# Antibody mutations at the surface of a PhnB-like protein

The target was a bacterial PhnB-like domain-containing protein, possibly represented here by a single domain. Its binding site combined a methionine-rich helical surface with neighbouring strands and loops.

Target sequence: MSGKIITAEFTLNGQKFLALDGGPYFHFNEAISMTLECENQQEIDYYWEKLSHVKEAEQCGWVKDQFGLSWQIVPHNMAELLQTEAQMKALMKMKKIVIRELENAGK

Starting antibody Fv: VH: QVQLQQSGPRLVRPSQTLSLTCAISGDSISKFNILSSWIRQSPSRGLEWLGRTYGSGSGRNEYAVSVKSRITVNPDTSRNQFTLQLNSVTPEDTALYYCAREFIYMGYEVIFYWGQGTLVTVSS VL: QSALTQPASVSGSPGQSITISCTGTSSDIGGYNYVTWYQQHPDKAPKVLLYYVNRKGSGVSSRFSGSKSGNTASLTISGLQAEDQADYHCSSVASDGKWVFGGGTKLTVL

In silico complex, binder last:
Amino acid sequence: MSGKIITAEFTLNGQKFLALDGGPYFHFNEAISMTLECENQQEIDYYWEKLSHVKEAEQCGWVKDQFGLSWQIVPHNMAELLQTEAQMKALMKMKKIVIRELENAGK
Amino acid sequence: QVQLQQSGPRLVRPSQTLSLTCAISGDSISKFNILSSWIRQSPSRGLEWLGRTYGSGSGRNEYAVSVKSRITVNPDTSRNQFTLQLNSVTPEDTALYYCAREFIYMGYEVIFYWGQGTLVTVSS
Amino acid sequence: QSALTQPASVSGSPGQSITISCTGTSSDIGGYNYVTWYQQHPDKAPKVLLYYVNRKGSGVSSRFSGSKSGNTASLTISGLQAEDQADYHCSSVASDGKWVFGGGTKLTVL
């Protein structure tokens, strides 16, 4: 064990978080994830690039960052984009969410 | 286009193990929010969900209580397929067996993809 | 046997409306919106008809609608047609994350 616990504070979207270095005993899993609701494709692309660290974890808007934490990078109106079976099947094949493809699947 | 193709024997003797395979094309088994499952259908019980395996993450399987002591569902990621093994079968296990893919996303859970079905008869 | 209760059979004449019920518990239909209906013609796999209570699957006619109240979900078919003759299954997800199915309903179009 390293013997020293280090904490850090950070803010995301106006919400304050406290991170604790708990050592090597604990691992994140997909049962818990952070959701980022994006206004447009540019915002989705930005966060996708900044957060995705594990290529194998990329699917349906999900990424896993360098710490093993899972994120869902989704448009703010995702419920409106998942109204049909075609839209859901389109999402099932995506890695990064492409808003226009979901809109087109719904037509 | 996602397709599920089933294979396996159609006749199994009582007390033996029923084994079926489901091959996935057009999609990867290794997606954490798309699960691989087996469902069977008989005249007396209708459709009956048997169990599922996760294509990523923990690898923890879930099984229906009615078969939990006898069932195993295994992914084979190298062949993009998954299997059903049901031990110690009796004539009550005679059914039409389907493999399926379950989609779980943001509060939705739906079974959109089904295999063609395999009628398995358990008799002497 | 089945965790959800459906009538074994229903019948109707062309042009009529019929309703198929699916009754569960507060731990499945009553507690969650995962109600799914499947249409199954002879010798074919079930096909998603409705999901999430009332959302239509691909290519499903507007004549099909779904609802739930308390622990009972309902499938309504308006303007009944001969091609609607099939088996209809309901399902939900229970609080333990596992699927539960009804026993199925055979619809006969007279």

Residues were numbered sequentially along each chain, and antibody residues are labelled heavy or light. All structures and outcomes came from computation rather than experiment. Each variant was built on and compared with the reference, the best design up to that point.

## Contacts along the helical surface

The light S58R mutation replaced a serine that lay against target Glu85 and hydrogen-bonded to it through both backbone and side chain. This variant was expected to be a weaker binder than the starting design. The arginine could not be placed reliably, although repulsion from nearby target Lys89 was one possible cause.

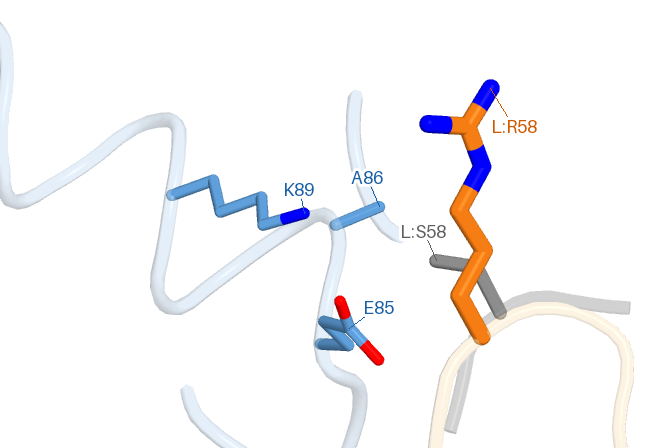
Light S58R is shown with target Glu85, Ala86 and Lys89, with the old side chain gray, the new one orange and target residues blue. In every panel, a dashed line is a polar contact in that particular model; only those that persist from model to model count as bonds in the text.

Heavy Y108F removed the hydroxyl from a tyrosine resting on target Met88. Predicted binding was essentially unchanged, and the mutation was not kept. Phenylalanine preserved the contact, suggesting that the ring sufficed. Elsewhere, the heavy Gly26 backbone lost its hydrogen bond to target Lys93.

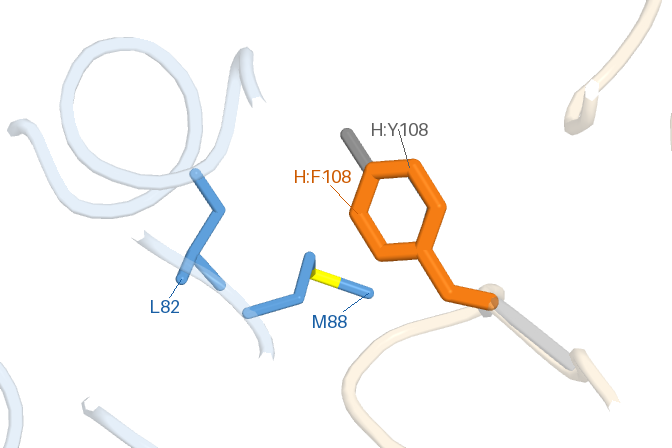
Heavy Y108F is shown beside target Leu82 and Met88.

Light R55Y exchanged an arginine that hydrogen-bonded to the backbone of target Leu82. The mutation was predicted to be harmless, and the reference stayed the same. Tyrosine lay against target Gln83 instead, which may have offset the lost bond.

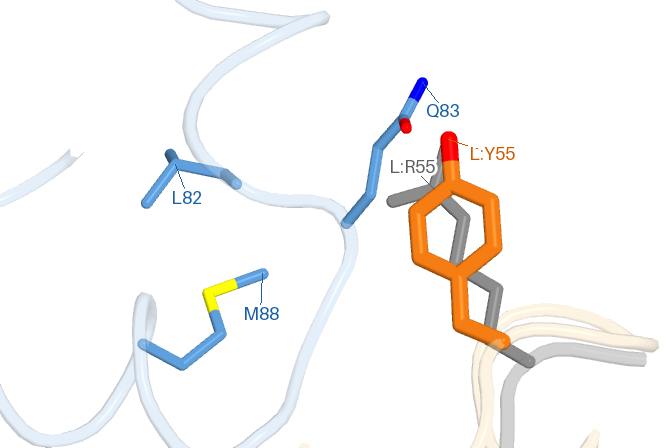
Light R55Y is shown with target Leu82, Gln83 and Met88.

Heavy I34F enlarged a hydrophobic side chain touching target Met92. It was expected to have little effect on affinity and was set aside. Phenylalanine still met that methionine, as heavy Phe112 now did, but backbone hydrogen bonds from heavy Gly26 to target Lys93 and heavy Phe32 to target Gln59 disappeared. Gains and losses plausibly cancelled.

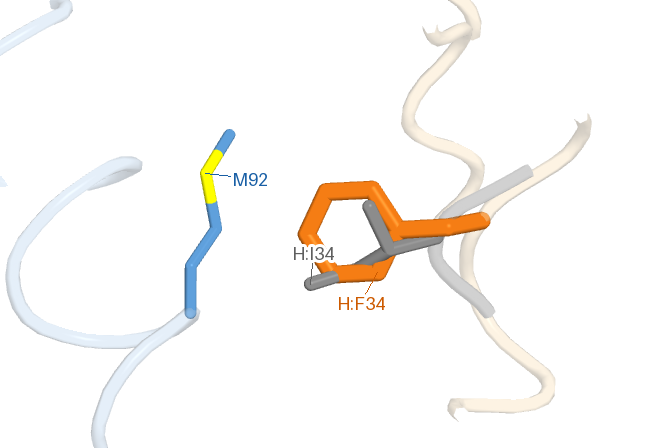
Heavy I34F is shown next to target Met92.

## Heavy CDR3 in the hydrophobic patch

Heavy Y105I replaced a tyrosine that contacted target Cys60, Met78, Leu82 and Leu91 and hydrogen-bonded to the Cys60 backbone. Predicted binding remained about the same, so tyrosine was retained. Isoleucine settled against target Met88, Leu91 and Met92, and heavy Met106 reached target Leu82, while heavy Phe103 and Tyr113 lost contact with target Met88 and Met92, respectively. The patch apparently accepted another nonpolar arrangement.

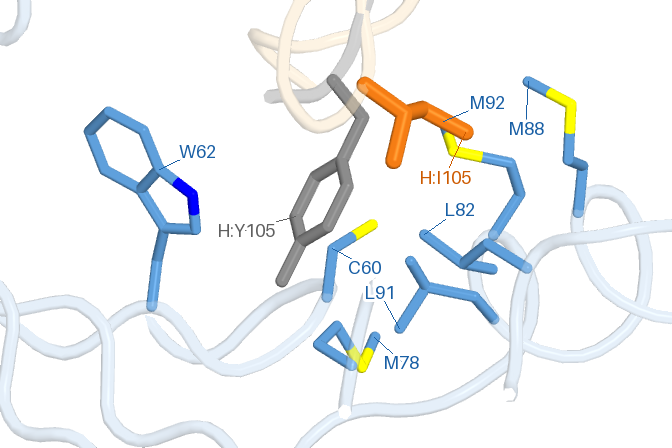
Heavy Y105I is shown among target Cys60, Met78, Leu82, Met88, Leu91 and Met92.

Heavy Y105E put a carboxylate in place of the same tyrosine and its largely nonpolar contacts. This mutation was expected to reduce affinity. No dependable position emerged for the glutamate, but burying a charge among methionines and leucines was probably costly.

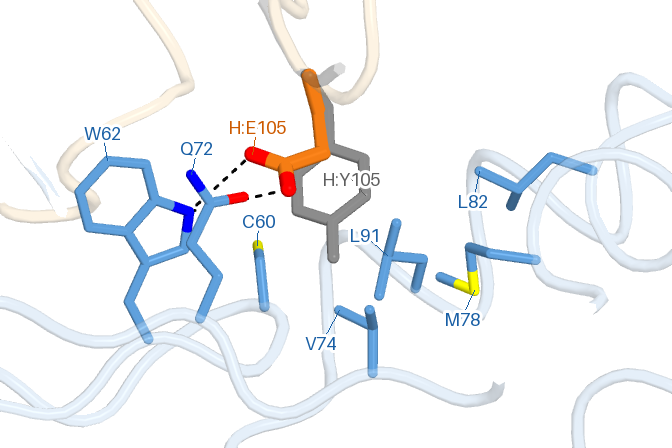
Heavy Y105E is shown among target Cys60, Trp62, Met78, Leu82 and Leu91.

## Light CDR2 and heavy CDR1 at the flanks

Light S58D introduced an acid at the serine that hydrogen-bonded to target Glu85. Predicted binding was improved, and this variant became the reference. Aspartate kept the backbone bond and packing with Glu85 and added a hydrogen bond to the backbone of target Ala86. Carboxylates suit the exposed amides at the start of a helix, which may have outweighed both the neighbouring negative charge and the loss of the bond between heavy Gly26 and target Lys93.

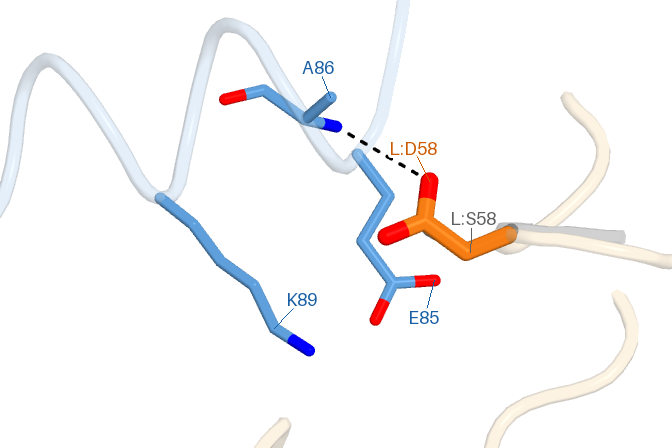
Light S58D is shown with target Glu85, Ala86 and Lys89.

Heavy I34F + light R55Y combined two earlier mutations. In the reference, the isoleucine touched target Met92, while the arginine bonded to the target Leu82 backbone and leaned on Gln83. The variant was expected to be a stronger binder, and both mutations were carried forward.

The new rings contacted target Met92 and Gln83, respectively. Further packing appeared between heavy Phe103 and target Cys60, heavy Phe112 and target Met92, and light Tyr51 and target Thr84. The arginine's hydrogen bond was lost, as was the one from the heavy Phe32 backbone to target Gln59. A closer overall fit was a plausible explanation, but neither mutation could be credited alone, since each had been neutral before light Asp58 was present.

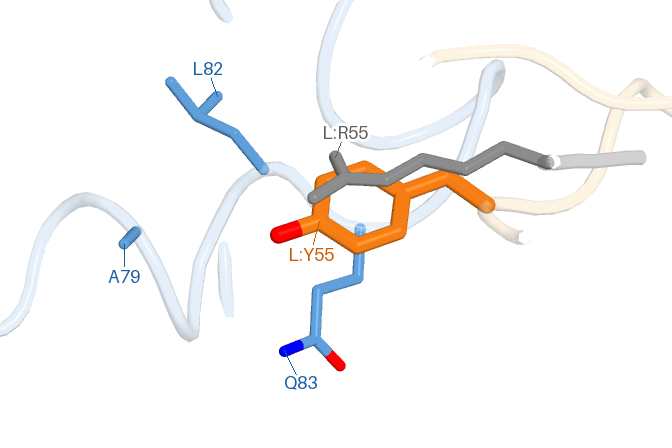
Light R55Y is shown near target Ala79, Leu82 and Gln83.

## Heavy CDR3 and the adjoining light framework

Heavy M106L substituted a branched side chain for a methionine lying on target Val74 and Met78. It was predicted to be harmless but offered no gain and was dropped. Leucine only grazed target Gln72, Val74 and Met78, suggesting that close packing here contributed little.

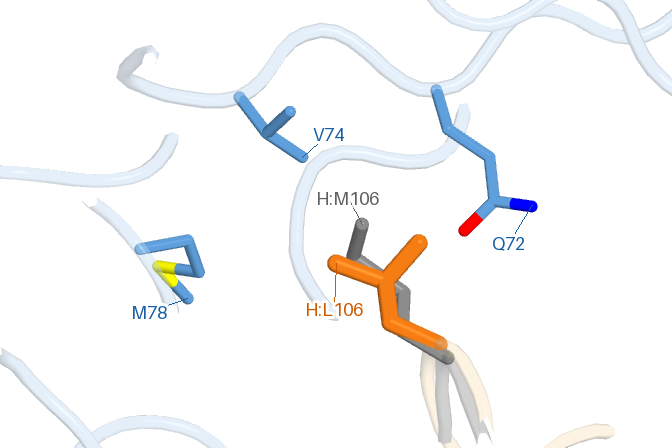
Heavy M106L is shown with target Gln72, Val74 and Met78.

Heavy Y105M + light Y51A replaced two tyrosines. The heavy one bonded to the target Cys60 backbone within the hydrophobic patch. The light one bonded to the backbone of target Leu82, Thr84 and Glu85 and rested against Thr84, Glu85 and Met88. Predicted binding was greatly reduced. Neither new residue could be modelled with confidence. Because heavy position 105 had tolerated isoleucine, losing the light tyrosine seemed the likelier cause, although the variant did not separate the two.

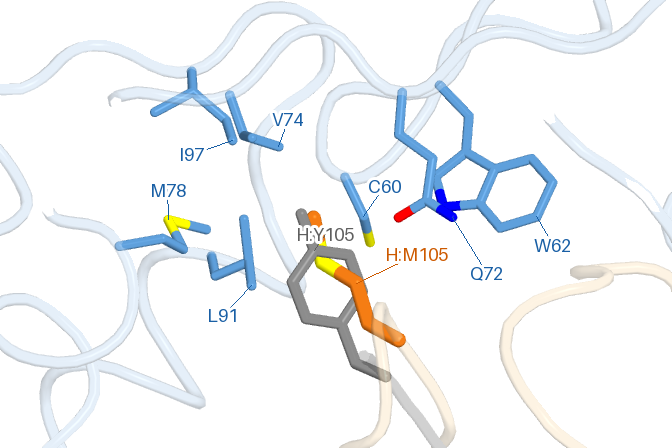
Heavy Y105M is shown among target Cys60, Trp62, Val74, Met78 and Leu91.

Heavy E109H changed a glutamate that made no lasting contact with the target. The mutation was predicted to be helpful and joined the reference. Histidine made no lasting contact either, so the contacts did not explain the gain.

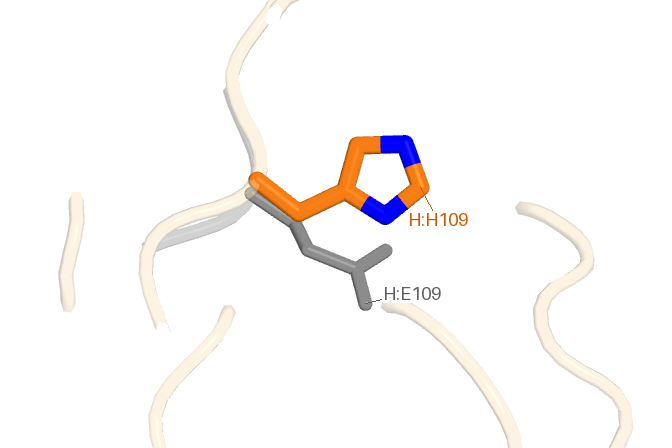
Heavy E109H is shown with no target residue close enough to be drawn.

## Heavy CDR1 beside target Gln59

Heavy N33L exchanged an asparagine hydrogen-bonded to target Gln59 for a nonpolar residue of similar size. It was expected to enhance affinity and was adopted. Leucine bonded to Gln59 through its backbone and nestled against target Gln59, Cys60 and Trp62. Covering this partly hydrophobic surface was probably worth more than the polar side-chain interaction.

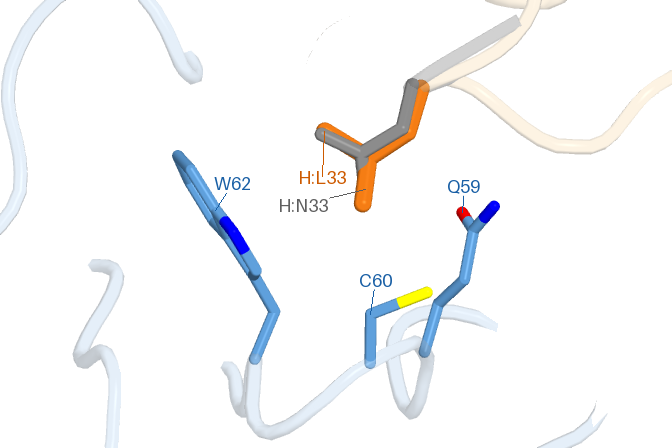
Heavy N33L is shown beside target Gln59, Cys60 and Trp62.

## Light CDR2 beside target Glu85

Light G57P replaced a glycine that only brushed target Glu85. The variant was expected to be a much weaker binder. Proline pressed against Glu85, and heavy Phe103 gained target Met88 but lost Leu91, while heavy Phe112 and Tyr113 both left target Lys89. The rigid ring may have distorted the loop and shifted the neighbouring heavy-chain contacts.

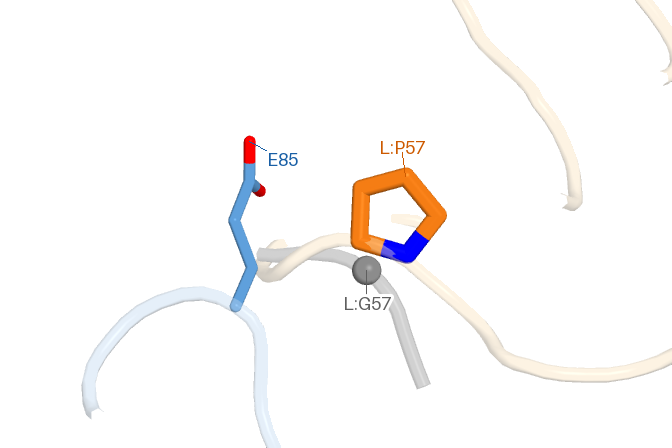
Light G57P is shown next to target Glu85.

Light D58R reversed the charge of an aspartate that contacted target Glu85, bonded to the Ala86 backbone and, in this reference, formed a salt bridge with target Lys89. The mutation was predicted to be harmful. Arginine kept the backbone bond and packing with Glu85, but lost the Ala86 bond and brought positive charge close to Lys89. The helix backbone and lysine thus appeared to matter more here than the glutamate's charge.

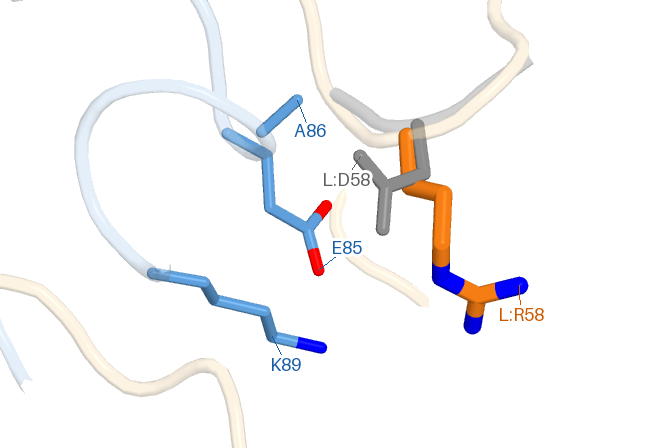
Light D58R is shown with target Glu85, Ala86 and Lys89.

## The hydrophobic patch and its rim

Heavy F103L + light Y51H shrank two aromatic residues. The phenylalanine touched target Cys60, Leu91 and Met92, while the tyrosine bonded to the backbone of target Leu82 and Thr84 and lay against Thr84 and Met88. Together they were expected to reduce affinity sharply. Leucine retained only Met92, histidine scarcely reached target Thr84, Glu85 and Met88, and heavy Phe112 lost target Lys89. Both replacements were probably too small, though their individual effects remained unresolved.

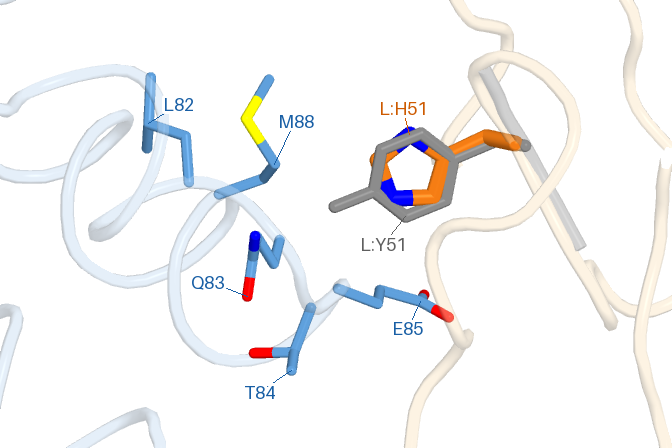
Light Y51H is shown near target Leu82, Gln83, Thr84, Glu85 and Met88.

Heavy M106Y placed an aromatic ring where methionine touched target Val74. Predicted binding was about unchanged, and methionine was kept. Tyrosine contacted target Val74 and Met78 and hydrogen-bonded to target Glu37. These additions brought no clear benefit, again suggesting a permissive position.

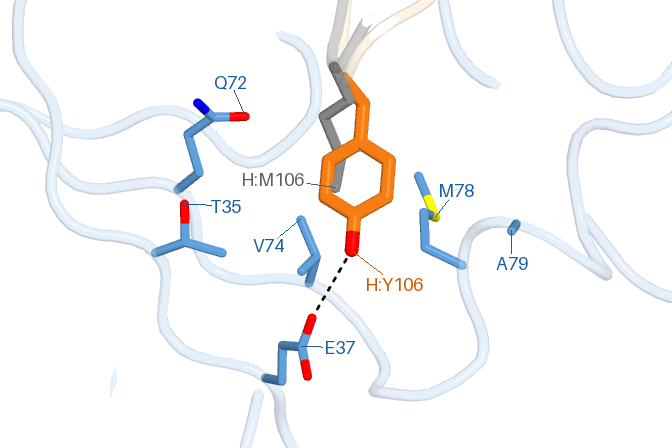
Heavy M106Y is shown with target Glu37, Gln72, Val74 and Met78.

## The resulting interface

The best design carried heavy N33L + I34F + E109H and light R55Y + S58D. It was expected to be a far stronger binder than the starting antibody, and its interface was modelled with confidence.

Final sequence: VH: QVQLQQSGPRLVRPSQTLSLTCAISGDSISKFLFLSSWIRQSPSRGLEWLGRTYGSGSGRNEYAVSVKSRITVNPDTSRNQFTLQLNSVTPEDTALYYCAREFIYMGYHVIFYWGQGTLVTVSS VL: QSALTQPASVSGSPGQSITISCTGTSSDIGGYNYVTWYQQHPDKAPKVLLYYVNYKGDGVSSRFSGSKSGNTASLTISGLQAEDQADYHCSSVASDGKWVFGGGTKLTVL

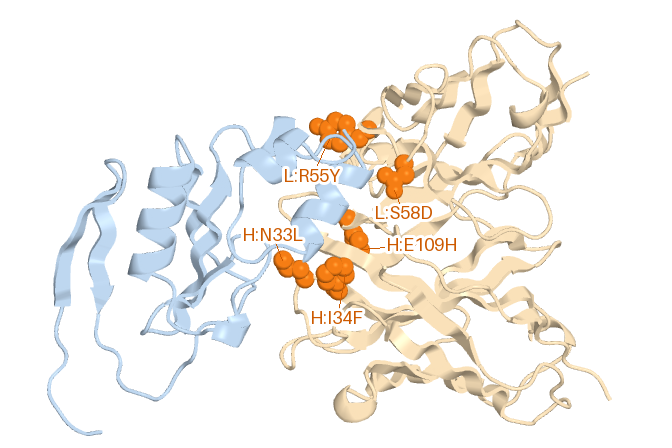
The final complex is shown with the target pale blue, the antibody pale orange and side chains that differ from the start as orange spheres.

The predictions favored a hydrophobic centre, with heavy Phe103, Tyr105, Tyr108 and Phe112 covering target Cys60, Met78, Leu82, Met88, Leu91 and Met92, and light Tyr51 reaching the adjacent loop backbone. At the flanks, they favored leucine at heavy 33 against target Trp62, aspartate at light 58 beside target Ala86 and Lys89, and aromatic rings introduced together at heavy 34 and light 55. Histidine was preferred to glutamate at heavy 109 for unclear reasons, while heavy 105, 106 and 108 tolerated certain other hydrophobic side chains. The changes to avoid, according to the predictions, were an acid at heavy 105, arginine at light 58, proline at light 57, and the paired mutations that shrank light Tyr51 along with a central heavy-chain aromatic residue.